# An antibody Fv against rubredoxin

The surface that this antibody Fv covers on a Rhodocyclales rubredoxin consists mostly of loops, rich in cysteine and bordered by strand and helix residues. All structures and outcomes here come from prediction, with no affinity measured.

Target sequence: MSSVSVAASLPVPPFARRKNGLLERWVCSRCGYVYDGHAGEPRSQIPPDTAFETLPASWHCPHCAAEKRYFFL

Starting design: VH: QVQLKESGPGLVAPSQSLSITCTVSGFSLTSYLVHWVRQPPGKGLEWLGVIFRGGNTRYNSALMSRVSISKDNSKSQVFLKMKSLQTDDTAMYYCARMENPTPDRPGLFDYWGQGTSVTVSS VL: QAVVTQESALTTSPGETVTLTCRSSTGAIGEGDDANWVQEKPDHLFTGLIGGVTYRAPGVPARFSGSLIGDKAALTITGAQTEDEAIYFCALRLEKQWVFGGGTKLTVL

The predicted pose of the binder on its target:
């Protein structure tokens, strides 16, 4: 059974890390998955233009399930 | 069938740079992680760094200013470079494959090369 | 720097059960530390045994098992064989990098 989902962009806060005007990419230290905030993360229903810093604390790598604290720039 | 083989210079003078090549067969570098690990004589293993499937790298924080890892997927080669070598960099140098972690399958150092000996001496 | 500590040497006999342990200087070892066990036999022959604390690599004999015991990761060999004489390294993923222990020399007499 599928649920109705409403994707909404979270505001990009001014403290979000940026490089050359773009949200900086964050890399999983376990598996090397790249979180690109401009693409979001569809499996967890994270819409495009969502800064890594605003992801819920419960968010984890969609490839290996690593917690946010294992990500680096 | 899976094989990793390190090839390096053997002897390096102090303050010089080291280049080691890990040639792999039986798997694709786009599907597995490759780590570099060294073992000084009579001592344990020291992790140097990793190159992920997509080419991102991470290094031992104590060595990160001196270590660089890269690869050429089409040639099945992974490269280790270290600069400013000193005598305490004398070690056996290994490349090791790691299964890519998933939620159901953790990362696993499964296959290792036989290593290449590097001596740093004047 | 984080330090991973293992017994330097253990002696067992064929058919006996032996447990090797792995301790982190940073605190209790959990499943998120991705504890790995690697066997080194003569002529620098390294083979992965266990990943993710408990996951046994394909082809590794069932007598090898990984677990958490108290604050430590453990490798248990149930019914040790003479061919199990080797050095066993623990590796932990701590602070976004891998740290190896000093290795345990297992003698099977």
């Amino acid at each position: 059974m599928s649920s109705v989902s409403v994707a909404a962009s979270l505001p990009v806060p001014p403290f979000a890390r940026r490089k050359n005007g773009l949200l900086e990419r964050w890399v999983c230290s376990r598996c090397g998955y790249v979180y690109d905030g401009h693409a979001g993360e569809p499996r967890s229903q994270i819409p495009p233009d969502t800064a890594f810093e605003t992801l819920p604390a419960s968010w984890h790598c969609p490839h290996c399930a690593a917690e946010k604290r294992y990500f680096f720039l | 069938q899976v094989q990793l083989k390190e090839s390096g210079p053997g002897l390096v003078a102090p303050s010089q740079s080291l280049s080691i090549t890990c040639t792999v067969s039986g798997f694709s570098l786009t599907s597995y992680l490759v780590h570099w690990v060294r073992q000084p004589p009579g001592k344990g293993l020291e992790w140097l760094g990793v190159i992920f499937r997509g080419g991102n790298t991470r290094y031992n924080s104590a060595l990160m200013s001196r270590v660089s890892i890269s690869k050429d997927n089409s040639k099945s080669q992974v490269f280790l470079k270290m600069k400013s070598l000193q005598t305490d960099d004398t070690a056996m140098y290994y490349c090791a494959r790691m299964e890519n972690p998933t939620p159901d399958r953790p990362g696993l150092f499964d296959y290792w090369g036989q290593g290449t000996s590097v001596t740093v001496s004047s | 720097q984080a330090v991973v500590t293992q017994e330097s040497a253990l002696t067992t006999s064929p058919g006996e059960t032996v447990t090797l342990t792995c301790r982190s200087s940073t605190g209790a070892i959990g499943e998120g530390d991705d504890a790995n066990w690697v066997q080194e036999k003569p002529d620098h022959l390294f083979t992965g045994l266990i990943g993710g604390v408990t996951y046994r690599a394909p082809g590794v004999p069932a007598r090898f098992s990984g677990s958490l015991i108290g604050d430590k990761a453990a490798l248990t060999i149930t019914g040790a064989q003479t061919e199990d004489e080797a050095i066993y390294f623990c590796a932990l993923r701590l602070e976004k990098q891998w740290v190896f222990g000093g290795g345990t020399k297992l003698t099977v007499l």

Binder residues are marked HC (heavy chain) or LC (light chain) and numbered sequentially along each chain. Unmarked residues belong to the target. Each design is built on, and compared with, the best so far, called the incumbent.

## The second and third heavy-chain loops

Problem: How does the starting design respond to HC N56S, R58T and P101D together?

Solution: Computed binding falls sharply, so the starting design stays. HC N56 lies against V27, HC R58 against F72, and HC P101 against R30 and C31. The mutant has no reliable placement, and no single mutation can be blamed.

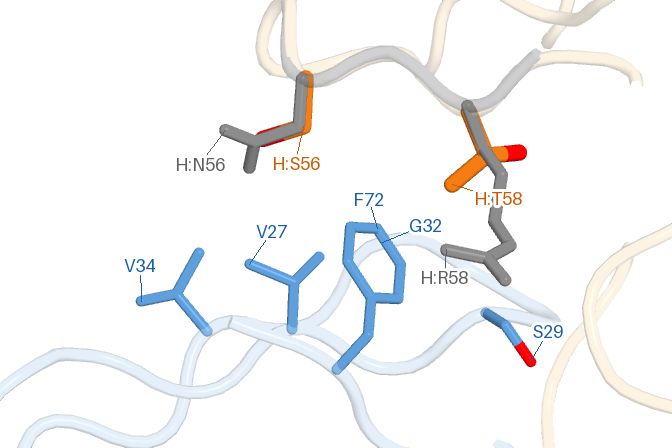
HC N56S and R58T on the incumbent's pose near V27 and F72, with old side chains gray, new ones orange and target residues blue. These views use one predicted model apiece and draw its polar contacts as dashes; the discussion ignores those that don't recur across predictions.

Problem: What does HC P103T do in CDR-H3?

Solution: It is predicted to stabilize the complex and becomes the incumbent. Threonine keeps proline's contacts with C64 and A65 and adds a backbone-to-backbone hydrogen bond with H63. Proline lacks an amide hydrogen and restricts the chain, so removing it plausibly permits this pairing.

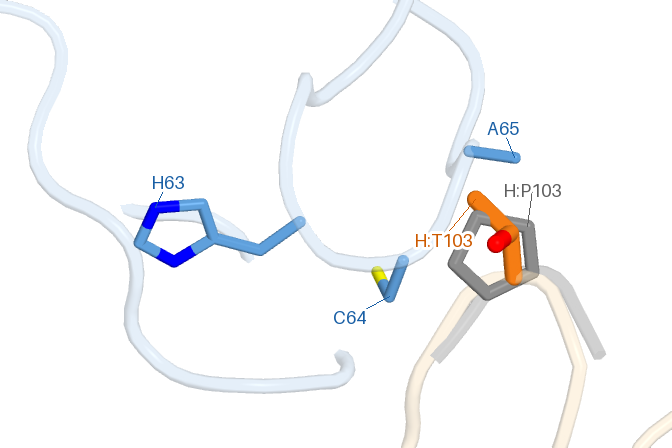
HC P103T beside H63, C64 and A65.

Problem: What follows from HC F52W in CDR-H2?

Solution: The calculation strongly disfavors it. Phenylalanine rests on S29, C31, G32 and F72, whereas the tryptophan design finds no dependable pose. The larger ring may not fit this close against the target's loop.

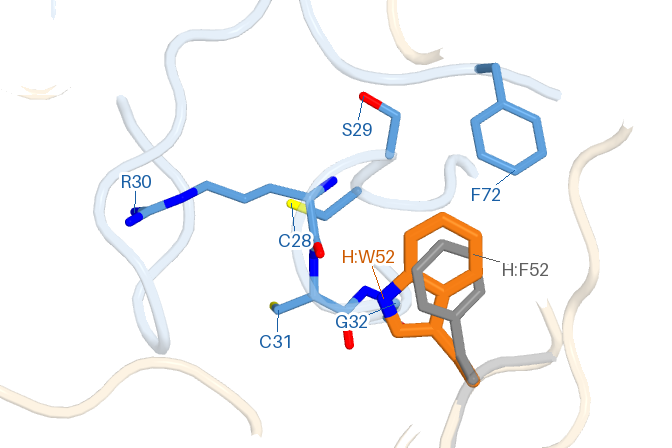
HC F52W overlaid on the incumbent's pose near S29, C31, G32 and F72.

Problem: How do HC F52A, R53K and R58Y fare together?

Solution: They are predicted to destabilize the complex severely. Alanine removes the ring covering S29, C31 and G32, while the other mutations alter a glancing contact with H63 and the packing on F72. Losing the ring is a plausible cause, but the mutant's position is too uncertain to tell.

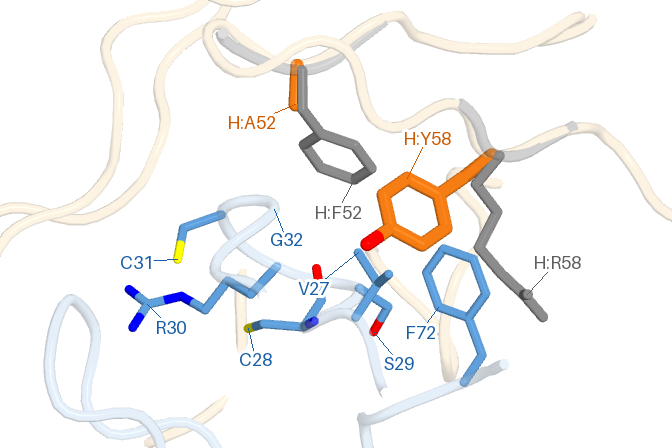
HC F52A and R58Y overlaid on the incumbent's pose near S29, C31 and F72.

Problem: What happens with HC F52I plus LC D34P and K96H?

Solution: Computed binding goes far down. Besides the HC F52 ring, the design gives up LC D34, which forms a salt bridge with R30, and LC K96, which hydrogen-bonds to the backbone of R69 and F71. No credible pose remains, and any of these losses could matter.

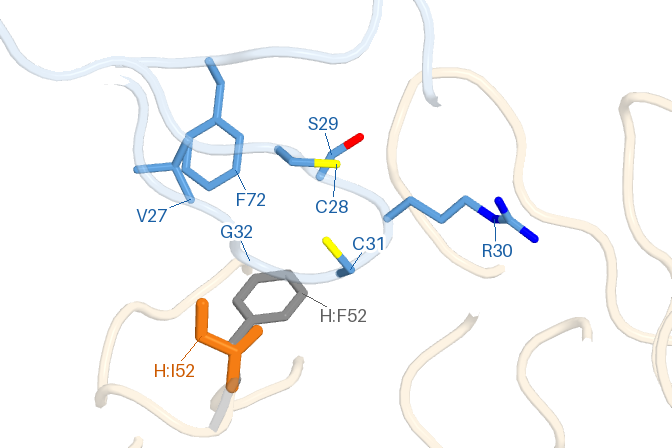
HC F52I overlaid on the incumbent's pose near S29, C31 and G32.

Problem: What is the effect of HC N100F in CDR-H3?

Solution: It is heavily disfavored by the calculation. Asparagine only grazes C31, yet phenylalanine leaves the complex without a settled arrangement. A bulky ring may crowd the interface or distort the loop.

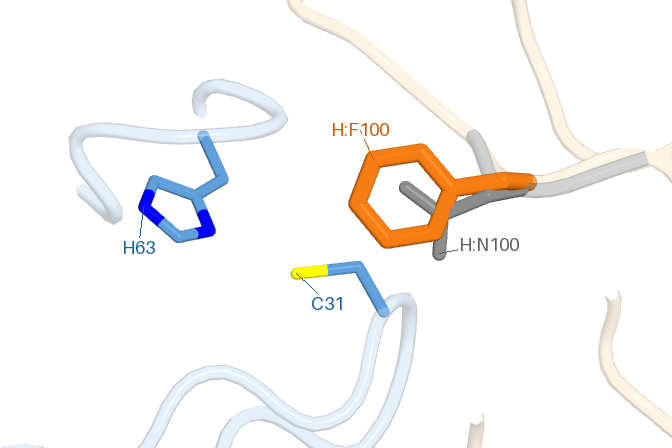
HC N100F near C31 and H63.

Problem: What does HC N56F do in CDR-H2?

Solution: The model predicts a much less stable complex. Asparagine contacts V27, but phenylalanine lands on C31 and G32 as the binder shifts. The original arrangement apparently cannot accommodate the ring.

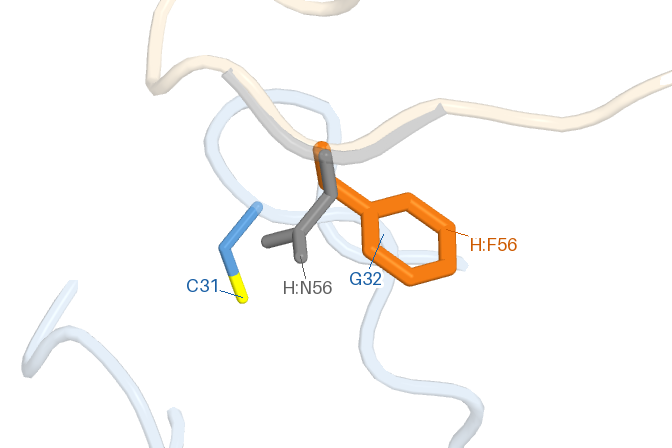
HC N56F near C31 and G32, with the old binder laid onto the new pose.

Problem: How do HC F52G, HC T102V and LC D34L combine?

Solution: Computed binding drops steeply, with no trustworthy pose. Glycine removes the HC F52 side chain, and leucine cannot form the salt bridge to R30. HC T102 only brushes R30, H63 and C64, though its share of the loss is unknown.

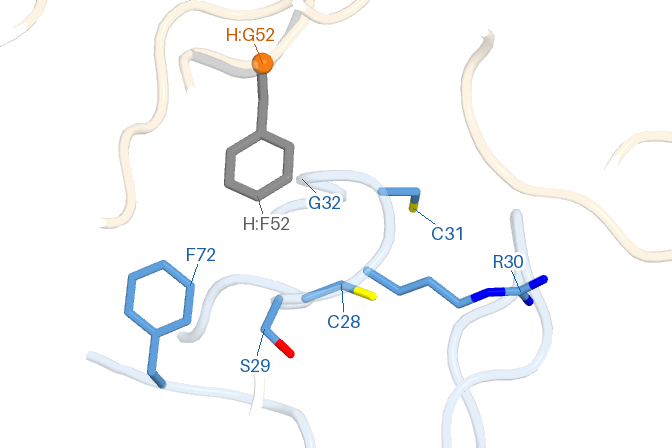
HC F52G overlaid on the incumbent's pose near S29, C31 and G32.

Problem: What comes of HC F52E, T57W and T103E?

Solution: The calculation weighs heavily against them and cannot place the binder reliably. Glutamates replace residues that pack on C31 and C64, and tryptophan adds bulk where threonine skims F72. Burying charge could be costly, but these effects cannot be separated.

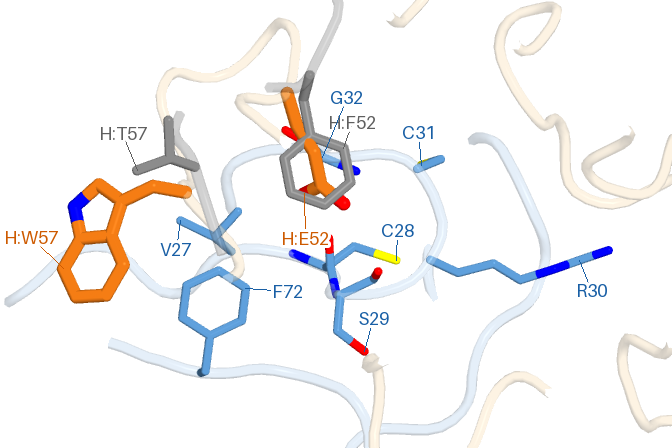
HC F52E and T57W overlaid on the incumbent's pose near C31, G32 and F72.

## CDR-L3 and the region around R30

Problem: How does LC R93L fare?

Solution: Computed binding goes up, and this design becomes the incumbent, retaining HC P103T. Arginine hydrogen-bonds to S29 but puts a positive charge beside R30. Leucine gives up that bond and packs against R30 and Y70.

Nearby, the LC G32 backbone gains a hydrogen bond to R30, while LC D33 gains a salt bridge with R69 and a hydrogen bond to Y70. A modest nonpolar side chain probably relieves repulsion and lets the light chain settle.

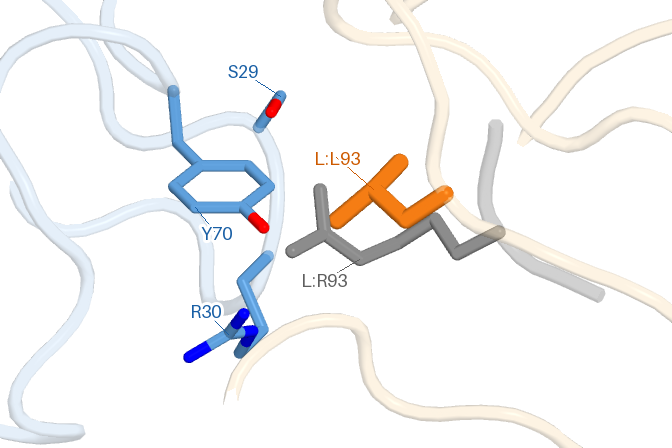
LC R93L beside S29, R30 and Y70.

Problem: What do HC F52I, HC N100W and LC L93W do together?

Solution: A large destabilization is predicted. Isoleucine replaces the flat ring over S29, C31 and G32, and tryptophans add bulk near C31 and at the R30 and Y70 contact. Without a convincing pose, crowding is only a guess.

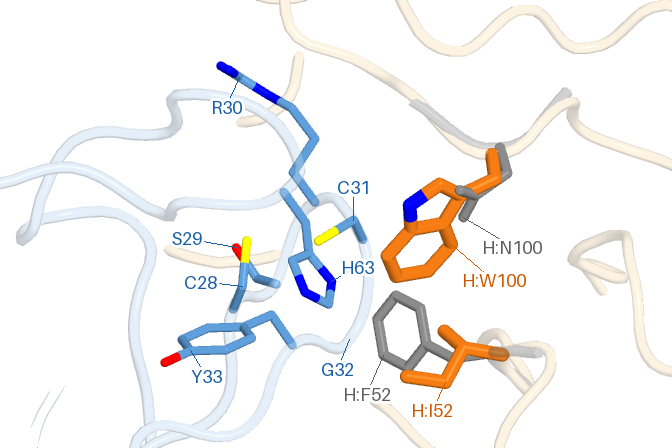
HC F52I and N100W overlaid on the incumbent's pose near S29, C31 and H63.

Problem: What about LC L93W alone?

Solution: It is strongly disfavored by the calculation. Leucine's packing on R30 and Y70 gives way to an unresolved pose. Being uncharged is evidently not enough here, and size or shape probably matters too.

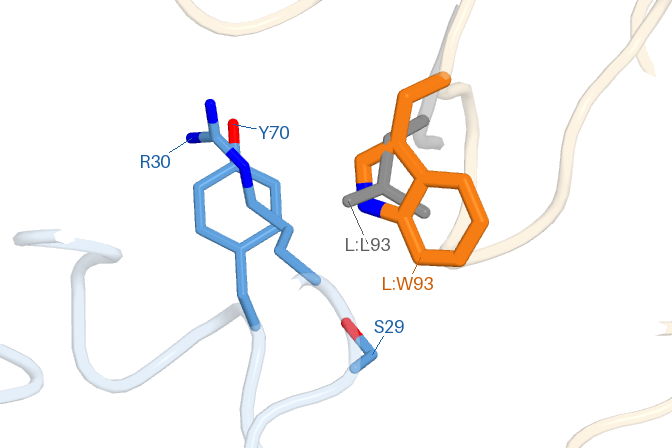
LC L93W near S29, R30 and Y70.

## Heavy-chain contacts along the cysteine loops

Problem: What does HC L33E do in CDR-H1?

Solution: Computed binding declines greatly. Leucine has only marginal contact with R30, and although glutamate could in principle pair with that arginine, no secure pose emerges. The contacts do not explain this, though leucine may support the neighboring loops.

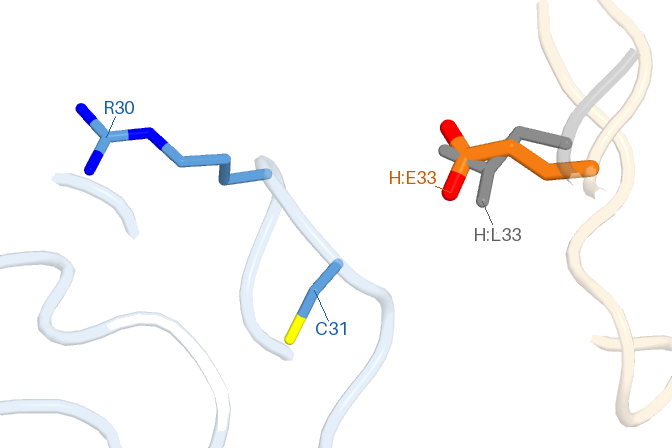
HC L33E overlaid on the incumbent's pose near R30 and C31.

Problem: How does HC N100G compare with the incumbent?

Solution: Computed binding is essentially unchanged, and the incumbent stays. The faint contact with C31 disappears and HC P101 gains one with C64, while LC D33 loses its bonds to R69 and Y70. This position seems to tolerate shrinking better than enlargement.

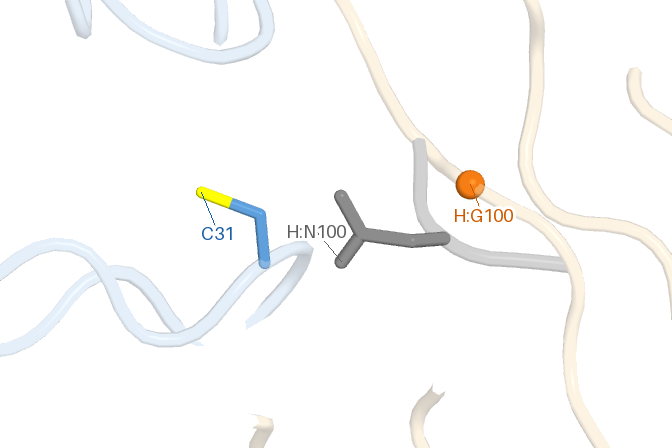
HC N100G beside C31.

Problem: What follows from HC P101Y?

Solution: It is predicted to destabilize the complex greatly. Tyrosine keeps proline's contacts with R30 and C31 and also reaches C64, while LC K96 gains a hydrogen bond to the R69 backbone. These gains do not explain the result; proline may be holding CDR-H3 in shape.

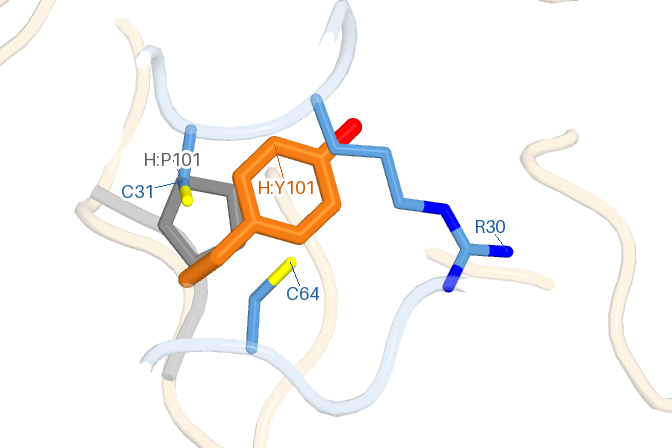
HC P101Y near R30, C31 and C64.

Problem: How do HC N56P, R58G and T103I fare together?

Solution: The calculation favors them, and all three enter the incumbent. Proline packs on V27, which asparagine now only skims, and glycine retains just a trace of arginine's contact with F72. Isoleucine preserves threonine's backbone bond to H63 and its packing on C64.

Elsewhere, LC L93 gains contact with S29 and LC K96 with F72. The fit may be closer overall, but no single mutation can take the credit.

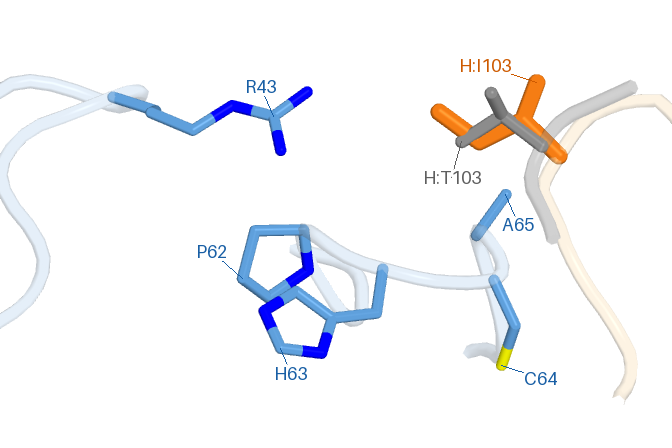
HC T103I beside H63, C64 and A65.

Problem: What is the effect of HC P101L?

Solution: Computed binding goes down markedly. Leucine still touches R30 but loses proline's contact with C31. Since tyrosine keeps that contact and also fares badly, proline's compact, rigid ring is the likelier common explanation.

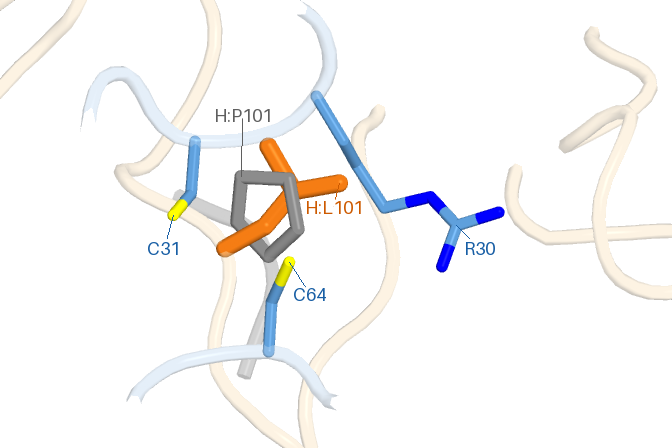
HC P101L near R30, C31 and C64.

## CDR-L1 and the helical edge

Problem: What does LC D33W do?

Solution: The calculation shows no clear preference, so the incumbent stands. Aspartate's hydrogen bond to Y70 is lost, tryptophan makes no lasting contact, and the LC G32 backbone loses its bonds to R30 and Y70. The contacts do not explain why this costs so little.

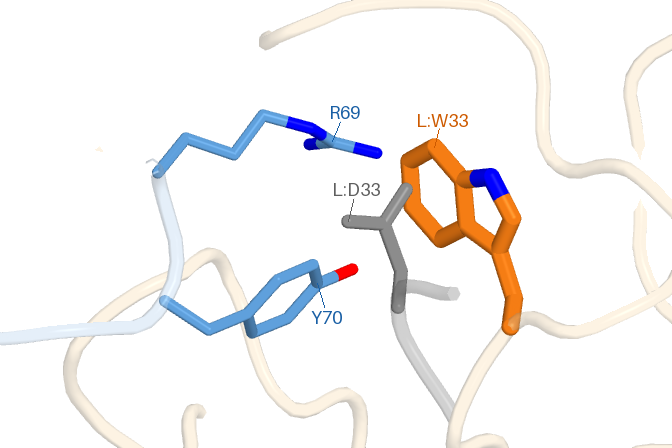
LC D33W near R69 and Y70.

## What the target wants

The best design carries HC N56P, R58G and P103I with LC R93L. The calculation favors it strongly over the start and models its interface with confidence.

Final design: VH: QVQLKESGPGLVAPSQSLSITCTVSGFSLTSYLVHWVRQPPGKGLEWLGVIFRGGPTGYNSALMSRVSISKDNSKSQVFLKMKSLQTDDTAMYYCARMENPTIDRPGLFDYWGQGTSVTVSS VL: QAVVTQESALTTSPGETVTLTCRSSTGAIGEGDDANWVQEKPDHLFTGLIGGVTYRAPGVPARFSGSLIGDKAALTITGAQTEDEAIYFCALLLEKQWVFGGGTKLTVL

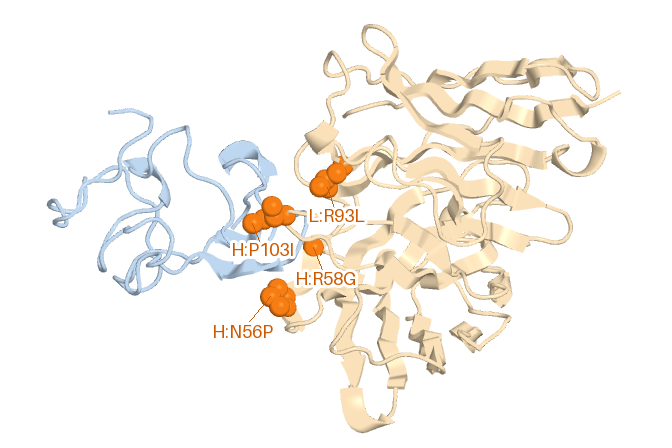
The final complex, with the target pale blue, the binder pale orange and mutated side chains as orange spheres.

The predictions favor phenylalanine at HC 52 over S29, C31 and G32, and proline at HC 101 against R30 and C31. Every design replacing either fares much worse, although only tryptophan is tried alone at HC 52. At HC 103 they favor a residue whose backbone can bond to H63 while it packs on C64, as threonine and isoleucine do. Proline at HC 56 and glycine at HC 58 are supported only together with that isoleucine.

Around R30, the predictions favor leucine at LC 93, which also contacts S29 and Y70. The salt bridge from LC D34 to R30 and the packing of LC K96 on F72 are reasonable to keep, though neither residue is tested alone. The hydrogen bonds from LC G32 and LC D33 appear more dispensable.

The calculations argue against a positive charge at LC 93, glutamate at HC 33, and larger aromatic side chains at HC 52, HC 56, HC 100, HC 101 or LC 93.